A minibinder for an Acetobacterium wieringae protein

The starting design is a 73-residue minibinder that lays one strand alongside a strand of its target and rests a helix on the neighbouring sheet surface. The target is the DUF3298 and DUF4163 domain-containing protein of Acetobacterium wieringae.

Target sequence: MTYNNNNIISVTQEQYRYSGGAHGNTTQTAHSFGTKTGDELLLGDLLAIPDNQISAKLTAEFQQLKNSDPRYSDIDLTAIASKLGANSPYYLTATGVCVFFNPYEVAYGAVGRVELIIPYTRTDLLVDVETLI

Starting design: EKEKAFEKIFKKVLKIVFKNKKKIIEKKKKEKDKYYQKISFYKNKLLVGEVSPNKDPKEIIKEIYKKLKKMIQ

Predicted starting complex, target first:
């Protein structure tokens, strides 16, 4: 199992910029690649969701996050829905796939990066990511 | 094969890292912006290395090559 030879390499890039004003802004990009082919793995490749349903299904998850996490009470679900798709940025964590938006993309003020972690146990949303490895 | 996969990943990573390098250099000279960048490499879910790209491009490329080569082998 652990040696199906299809490991995933991820490269993230953080950029901080301060151009005058109250605060600087940190943005992140993230890209993941299978080591067997060198092909990029897009968010849609990890989802057990047809591409045309990604926005609706994941926006529902962000809505639950908005309702349960005080940090995110002001996130803009309409902006989120308009931006979500098979190539939305993500990175892998120990517990799940983290889909994220950079500061100011879907929220006002000092909310910072908006992150939704989809646990690997959500087989209704994720393929078996461990078998991709 | 691993050599072709490595080459594909290396070229793509270089493109990602240097996507706006010319514009960033020109902005730094014009606007006195404070700018910091960090590149992190993960194998599966674990951080395995970082590269600070605020140095000479040739050194950045060399470091990226070494990190990816180690991870893909």
């Amino acid at each position: 199992m652990t040696y199906n030879n299809n490991n995933i390499i991820s490269v993230t890039q953080e950029q901080y910029r301060y151009s005058g004003g109250a605060h600087g802004n940190t943005t992140q990009t993230a890209h993941s690649f299978g080591t067997k082919t060198g092909d990029e793995l897009l968010l849609g490749d990890l989802l057990a969701i047809p591409d045309n349903q990604i926005s609706a299904k994941l926006t529902a998850e962000f809505q639950q996050l908005k309702n349960s996490d005080p940090r995110y009470s002001d996130i803009d679900l309409t902006a989120i829905a308009s931006k979500l798709g098979a190539n939305s940025p993500y990175y892998l964590t120990a517990t799940g796939v983290c889909v994220f938006f950079n500061p100011y993309e879907v929220a006002y003020g000092a909310v910072g990066r908006v992150e939704l972690i989809i646990p690997y146990t959500r087989t209704d949303l994720l393929v078996d990511v461990e078998t991709l490895i | 094969e691993k050599e072709k996969a490595f080459e594909k990943i290396f070229k793509k990573v270089l493109k990602i890292v240097f996507k706006n390098k010319k514009k960033i250099i020109e902005k730094k000279k014009k606007e006195k912006d404070k700018y910091y960048q960090k590149i992190s490499f993960y194998k599966n879910k674990l951080l395995v290395g970082e590269v600070s790209p605020n140095k000479d491009p040739k050194e950045i490329i060399k470091e990226i090559y070494k990190k990816l080569k180690k991870m893909i082998q």

All structures here are modelled, and every verdict on binding comes from a prediction rather than a measurement.

The binder's Lys34, Tyr36, Lys38, Ser40 and Tyr42 pair backbone to backbone with the target's Tyr18, Tyr16, Glu14, Thr12 and Ser10. Its first helix covers the target's Val11, His31 and Phe33. Each trial replaces binder residues in the baseline, the best design so far. The residues they touch always belong to the target.

Problem: Trial 1 changes lysine 43 to threonine and asparagine 44 to tyrosine. Both original residues touch the target's Asn7, and Asn44 also hydrogen-bonds to the backbone of Ile8. What happens?

Solution: Predicted binding is far weaker. The variant cannot be placed reliably on the target, so there are no new contacts to interpret.

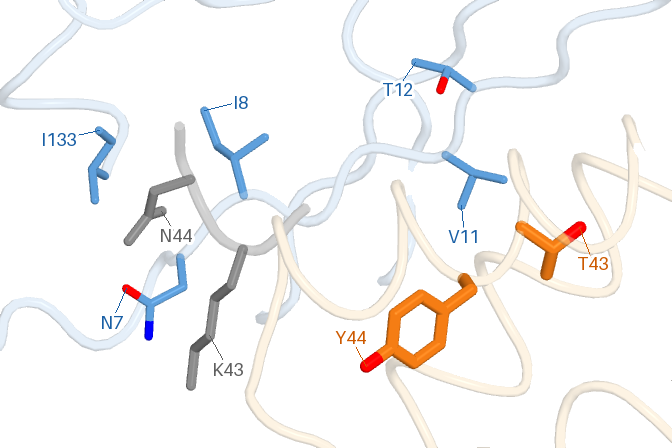
Lysine 43 to threonine and asparagine 44 to tyrosine are overlaid on the earlier pose, with old side chains gray, new ones orange and target residues, including Asn7 and Ile8, blue. Each close-up shows one of several predicted models, with close polar atoms joined by dashes; some don't hold up in repeat predictions, and the text doesn't count them.

Problem: Trial 2 changes alanine 5 to tyrosine and isoleucine 9 to threonine in the first helix. Ala5 rests on the target's Thr37, and Ile9 on Phe33 and Gly38. How does the design fare?

Solution: It has much weaker predicted binding. Tyr5 adds contact with Lys36, while Thr9 keeps Phe33 but loses Gly38. Crowding at position 5 or poorer hydrophobic cover from position 9 could be responsible.

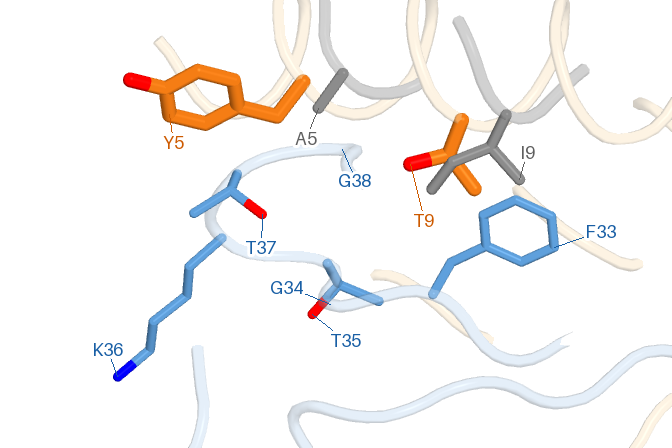
Alanine 5 to tyrosine and isoleucine 9 to threonine appear beside target Phe33 through Gly38.

Problem: Trial 3 changes tyrosine 35 to valine and lysine 45 to glycine. Tyr35, on the strand, hydrogen-bonds to the target's Gln15. Lys45, in a loop, touches Leu92, Thr93 and Tyr120 and forms a salt bridge with Glu130. What follows?

Solution: Predicted binding is stronger, and both replacements enter the baseline. Val35 lies against Gln15 and Arg17, and Gly45 makes a backbone hydrogen bond with Ala94. Valine suits strands, and glycine may let the loop approach more closely, but their contributions cannot be separated.

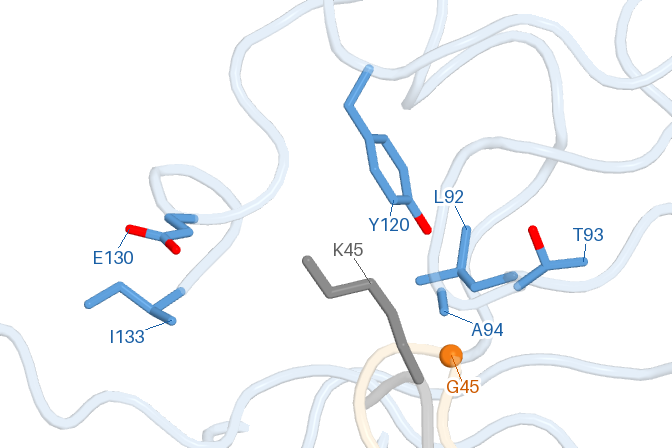
Lysine 45 to glycine is shown near target Leu92, Thr93, Ala94 and Glu130.

Problem: Trial 4 changes lysine 12 to glutamine and tyrosine 36 to lysine. The old side chains lie on the target's Phe33 and Tyr16, respectively. Which way does the prediction go?

Solution: Predicted binding is about the same, so the baseline stays. Gln12 still covers Phe33, and Lys36 loses the packing but keeps the backbone bond to Tyr16, which may matter more.

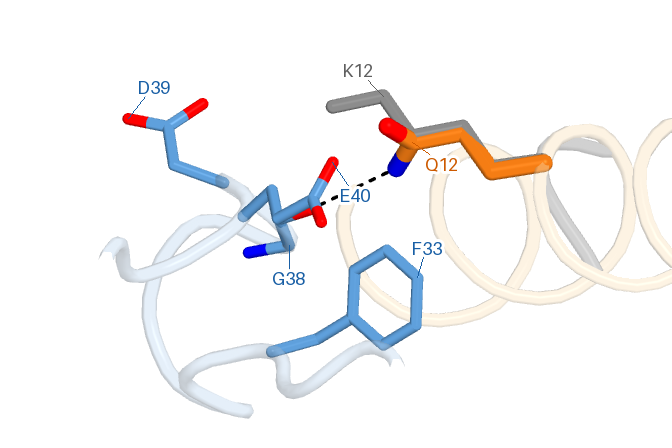
Lysine 12 to glutamine is drawn with target Phe33, Gly38 and Asp39.

Problem: Trial 5 changes asparagine 44 to tyrosine and methionine 71 to isoleucine. Asn44 bonds to the target's Ile8 backbone, and Met71, in the second helix, touches the target's Ile9. What is the effect?

Solution: Predicted binding weakens. Ile71 keeps its contact, although the binder's Ile72 loses its own. Tyr44 touches Asn6 and gives up the bonds to Ile8, perhaps because the loop accommodates asparagine better.

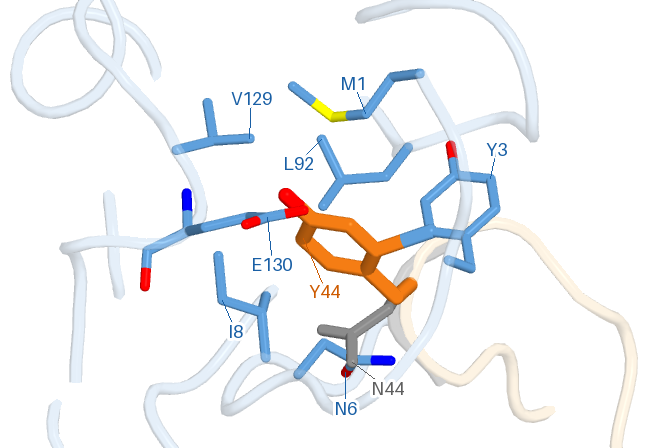
Asparagine 44 to tyrosine appears near target Asn6 and Ile8.

Problem: Trial 6 changes isoleucine 16 to histidine and isoleucine 24 to tyrosine. These helix residues touch the target's His31 and Gln15, respectively. What would you expect?

Solution: There is little change in predicted binding, and neither replacement is kept. His16 adds a hydrogen bond to His31, while Tyr24 finds no lasting partner. A gain and a loss may cancel.

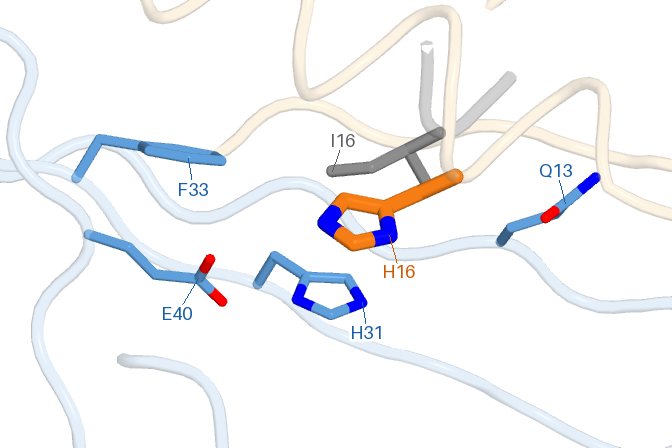
Isoleucine 16 to histidine is shown with target His31 and Phe33.

Problem: Trial 7 changes lysine 43 to glutamate and glycine 45 to lysine. Lys43 grazes the target's Ile8, and Gly45 bonds to the Ala94 backbone. How does this compare?

Solution: Predicted binding is far weaker. Glu43 stays at the fringe, and Lys45 touches Thr93, Ala94 and Tyr120 without the backbone bond. The result fits lysine being poorly suited to position 45, though the charge reversal at 43 may contribute.

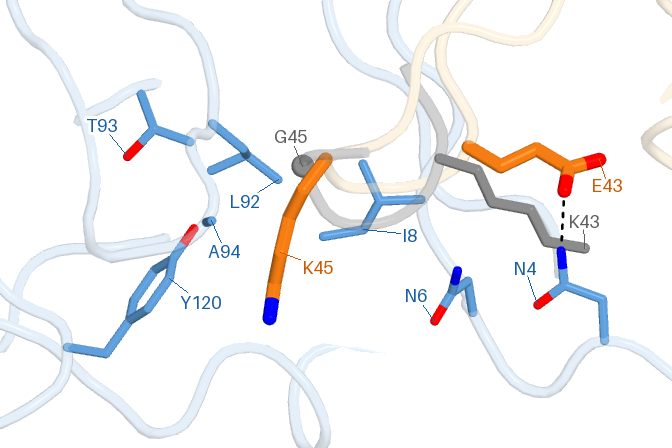
Lysine 43 to glutamate and glycine 45 to lysine appear with target Ile8, Thr93, Ala94 and Tyr120.

Problem: Trial 8 changes alanine 5 to leucine and valine 17 to serine. Ala5 sits on the target's Thr37, while Val17, further along the helix, only brushes Gln13. What results?

Solution: Much weaker predicted binding results, although Leu5 reaches Thr35, Lys36 and Thr37 and Ser17 still brushes Gln13. Both larger residues tried at position 5 accompany large losses, suggesting limited room, but serine could also destabilize the helix.

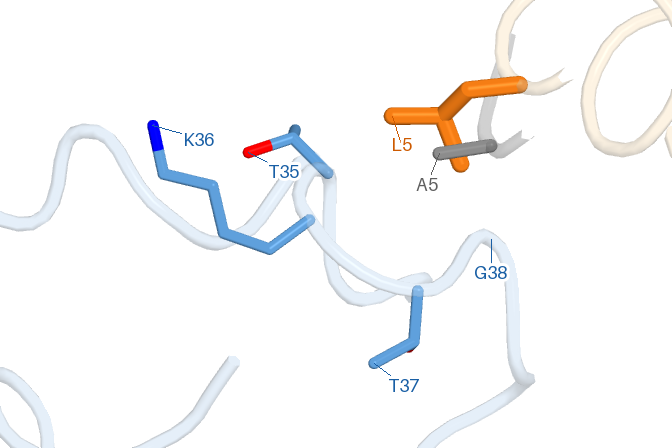
Alanine 5 to leucine is drawn beside target Thr35 through Gly38.

Problem: Trial 9 changes isoleucine 39 to histidine and lysine 43 to leucine on the strand. Ile39 lies against the target's Gln13, and Lys43 grazes Ile8. What happens?

Solution: Predicted binding holds level, and the baseline stands. His39 hydrogen-bonds to Gln13 and Gln15, and Leu43 meets Val11. The binder also shifts and loses helix contacts with Phe33, Thr29 and Gln15, possibly offsetting those gains.

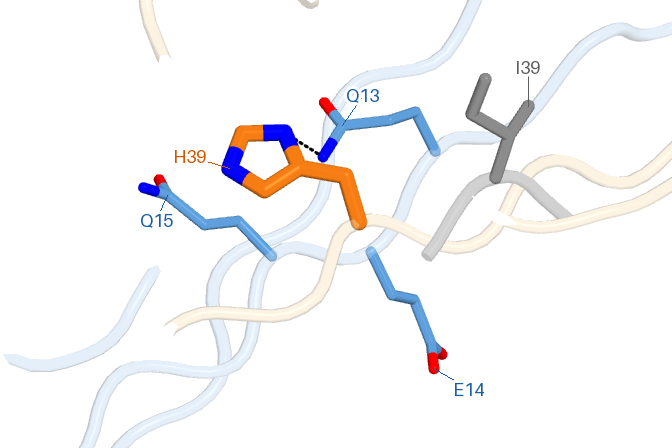
Isoleucine 39 to histidine appears near target Gln13 and Gln15, with the old binder overlaid on the new pose.

Problem: Trial 10 changes lysine 43 to glutamate and asparagine 44 to aspartate. Lys43 skims the target's Ile8, and Asn44 bonds to its backbone. What does negative charge do here?

Solution: The pair makes predicted binding weaker. Glu43 still skims Ile8, and Asp44 keeps the hydrogen bonds and adds contact with Asn6, so the contacts do not explain the loss. The charge itself may be unfavorable.

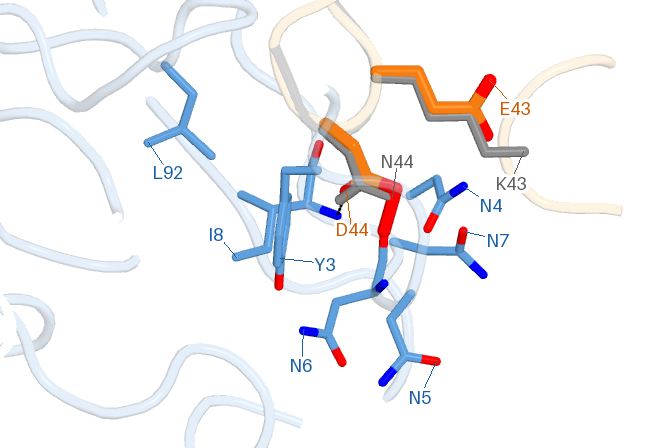
Lysine 43 to glutamate and asparagine 44 to aspartate are shown with target Tyr3 through Ile8.

Problem: Trial 11 changes lysine 12 to arginine and asparagine 20 to aspartate in the helix. Lys12 covers the target's Phe33, and Asn20 hydrogen-bonds to Gln13 and Thr29. Where does this leave the design?

Solution: Predicted binding is essentially unchanged, as is the baseline. Arg12 keeps Phe33 and forms a salt bridge with Glu40, which may compensate for Asp20 having no stable contact.

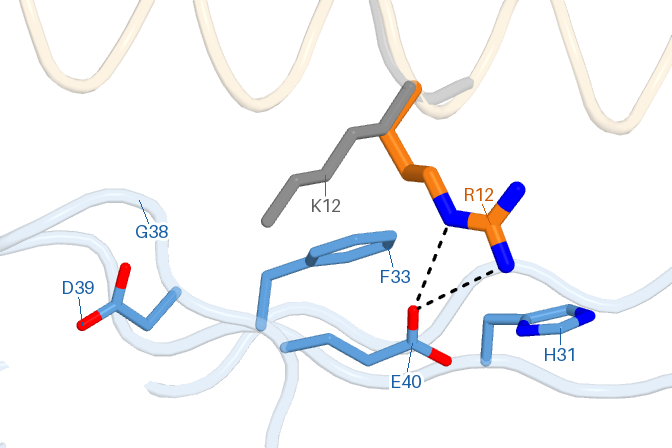
Lysine 12 to arginine is drawn with target Phe33, Asp39 and Glu40.

Problem: Trial 12 changes lysine 21 to arginine and isoleucine 24 to phenylalanine, also in the helix. Lys21 has no regular partner, and Ile24 touches the target's Gln15. What follows?

Solution: Predicted binding strengthens, and both replacements join the baseline. Phe24 rests on Gln15, which also gains contacts from the binder's Asn20 and Gln37, while Arg21 only grazes Gln13 and Gln15. The flat ring may improve packing, though it is not tested alone and the similar tyrosine brought no net gain.

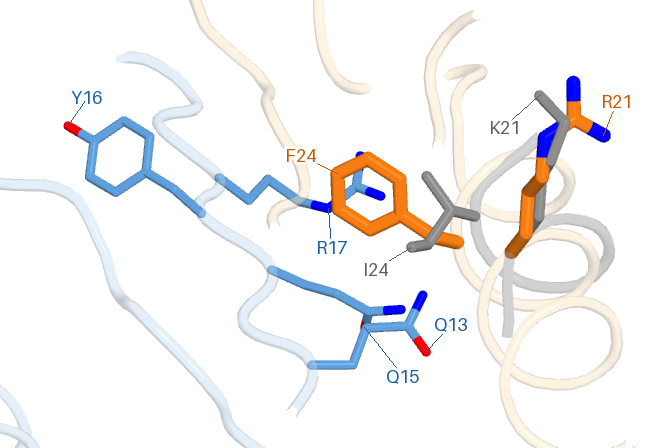
Lysine 21 to arginine and isoleucine 24 to phenylalanine appear near target Gln13, Gln15, Tyr16 and Arg17.

Problem: Trial 13 changes phenylalanine 24 to leucine and asparagine 44 to serine. Phe24 rests on the target's Gln15, and Asn44 now bonds to Asn7 and Ile8. What is your guess?

Solution: Predicted binding is weaker. Leu24 still touches Gln15, while Ser44 trades its old partners for Asn4, Asn5 and Asn6. Either the rearranged loop or the missing ring could account for it.

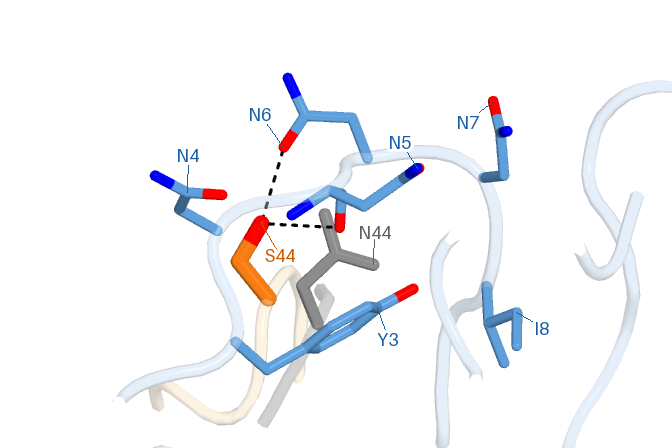
Asparagine 44 to serine is shown beside target Tyr3 through Ile8.

Problem: Trial 14 changes lysine 8 to alanine in the helix and glutamate 31 to glutamine in a loop. The old residues form salt bridges with the target's Asp39 and Arg17, respectively. What is the effect?

Solution: Predicted binding hardly moves, and the baseline remains. Both bridges give way to glancing contacts. Salt bridges exposed to water often contribute little, which may be the case here.

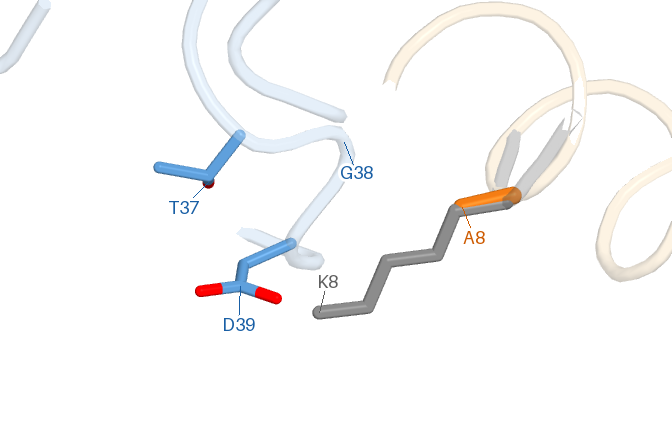
Lysine 8 to alanine is drawn with target Thr37, Gly38 and Asp39.

Problem: Trial 15 changes serine 40 to glutamine and phenylalanine 41 to arginine on the strand. Ser40 pairs with the target's Thr12, and Phe41 covers Val11. How does the design respond?

Solution: Its predicted binding is much weaker. The binder shifts, Gln40 pairs with Ser10, Arg41 turns to Asn6, and the backbone pairings with Tyr16 and Tyr18 break. Putting a charge in place of a hydrophobic contact may push the strand out of register, though glutamine could share the blame.

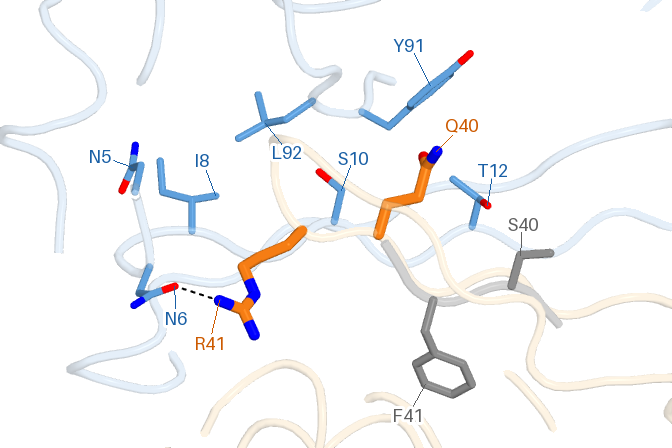
Serine 40 to glutamine and phenylalanine 41 to arginine appear near target Asn6, Ser10 and Thr12, with the old binder overlaid on the new pose.

Problem: Trial 16 changes isoleucine 39 to valine and proline 53 to leucine. Ile39 lies against the target's Gln13, which Pro53 scarcely reaches from its loop. What happens?

Solution: Stronger predicted binding brings both replacements into the baseline. Val39 and Leu53 both press against Gln13, and the binder's Val17 gains a backbone hydrogen bond to it. The smaller valine may make room for leucine, giving a closer joint fit.

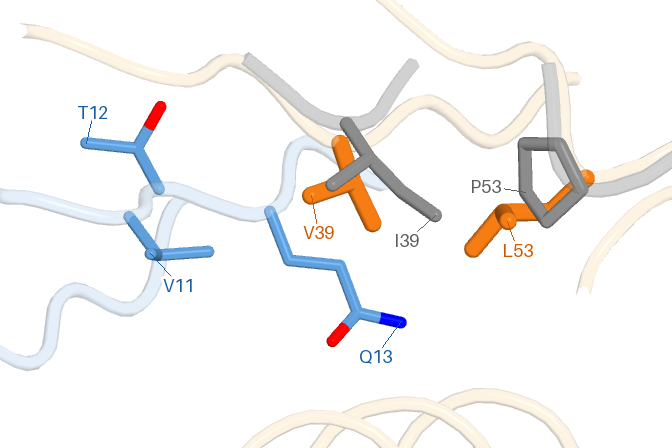
Isoleucine 39 to valine and proline 53 to leucine are shown with target Val11, Thr12 and Gln13.

Problem: Trial 17 changes valine 13 to proline and glycine 45 to serine. Val13 covers the target's Val11 and Phe33, and Gly45 now only skims Tyr3 and Leu92 through Ala94. What would you expect?

Solution: Predicted binding comes out weaker. Ser45 touches Thr93, Pro13 loses Val11, and the start of the helix loses contact with Lys36 and Thr37. Proline plausibly distorts the helix, although serine's part is unknown.

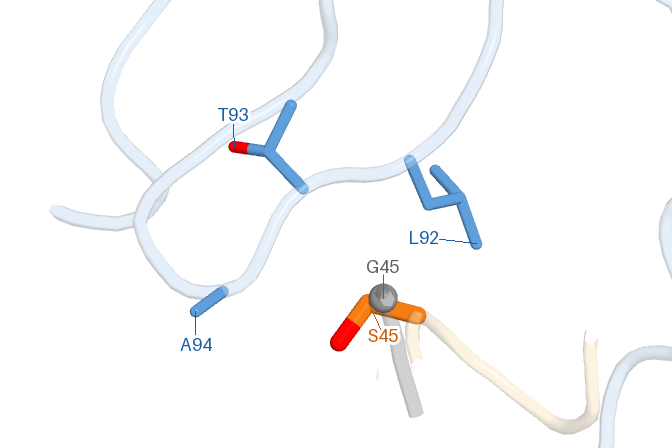
Glycine 45 to serine is drawn beside target Leu92, Thr93 and Ala94.

Problem: Trial 18 changes lysine 8 to serine and lysine 12 to arginine. Both lysines now form salt bridges with the target's Asp39, and Lys12 also covers Phe33. How does this compare?

Solution: Predicted binding is similar, and neither replacement is kept. Ser8 just brushes Gly38, while Arg12 stays on Phe33 and pairs with Glu40. The bridges to Asp39 appear replaceable.

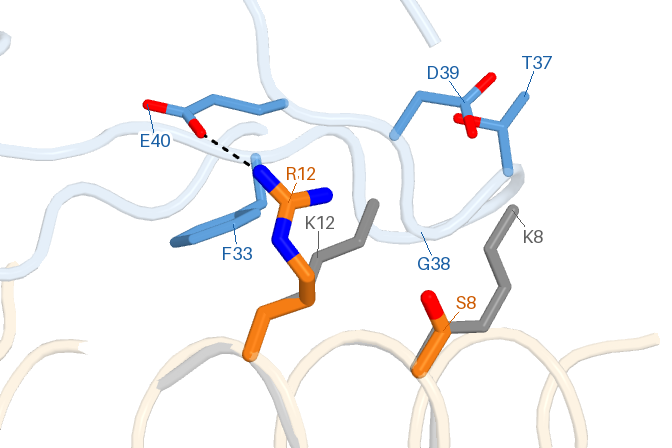
Lysine 8 to serine and lysine 12 to arginine appear with target Phe33, Gly38, Asp39 and Glu40.

Problem: Trial 19 changes lysine 28 to glutamine and glycine 45 to tyrosine. Both loop residues make only light contact, Lys28 with the target's Arg17 and Gly45 with Tyr3 and Leu92 through Ala94. What results?

Solution: Predicted binding stays about the same, and the baseline is retained. Gln28 still grazes Arg17, and Tyr45 lies across Leu92, Thr93 and Ala94. Position 45 seems to tolerate bulk, so size alone is unlikely to explain the results with lysine.

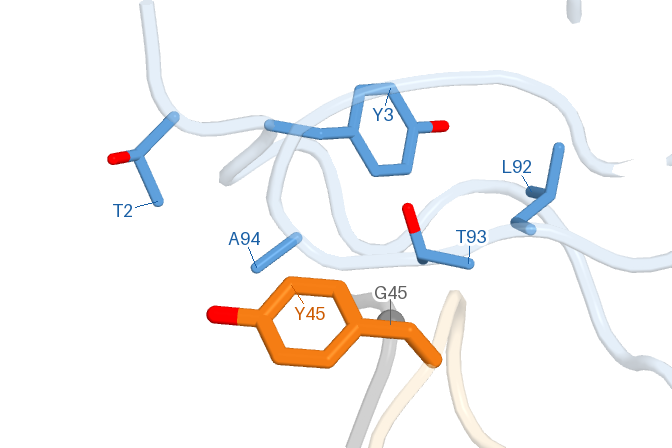
Glycine 45 to tyrosine is shown near target Tyr3, Leu92, Thr93 and Ala94.

The best design overall comes from trial 16. It carries lysine 21 to arginine, isoleucine 24 to phenylalanine, tyrosine 35 to valine, isoleucine 39 to valine, lysine 45 to glycine and proline 53 to leucine. Its interface is modelled with confidence, and its predicted binding is far stronger than that of the starting design.

Final design: EKEKAFEKIFKKVLKIVFKNRKKFIEKKKKEKDKVYQKVSFYKNGLLVGEVSLNKDPKEIIKEIYKKLKKMIQ

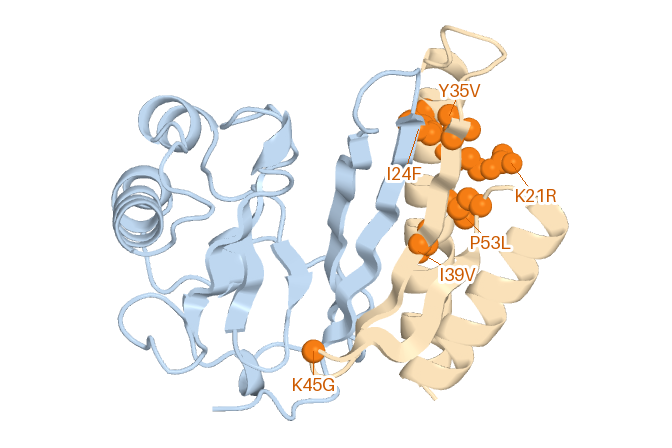
The final complex shows the target in pale blue and the binder in pale orange, with side chains that differ from the start as orange spheres.

For this target, the predictions favor a binder strand whose positions 34, 36, 38, 40 and 42 pair in register with the target's Tyr18 through Ser10, with binder Phe41 covering target Val11. They favor an unbroken helix with small Ala5 and with hydrophobic Ile9 and Val13 over the target's Phe33. The gains accompany nonpolar packing along the target's Gln13, Gln15 and Arg17, supplied by the binder's Phe24, Val35, Val39 and Leu53. In the binder's loop they favor asparagine at 44, with glycine or tyrosine at 45, while the salt bridges from positions 8 and 31 appear optional.

Because replacements come in pairs, each warning is an inference. The predictions argue against bulk at binder position 5, polar or charged residues at 9 and 41, proline at 13, glutamate at 43, replacing Asn44, and lysine at 45.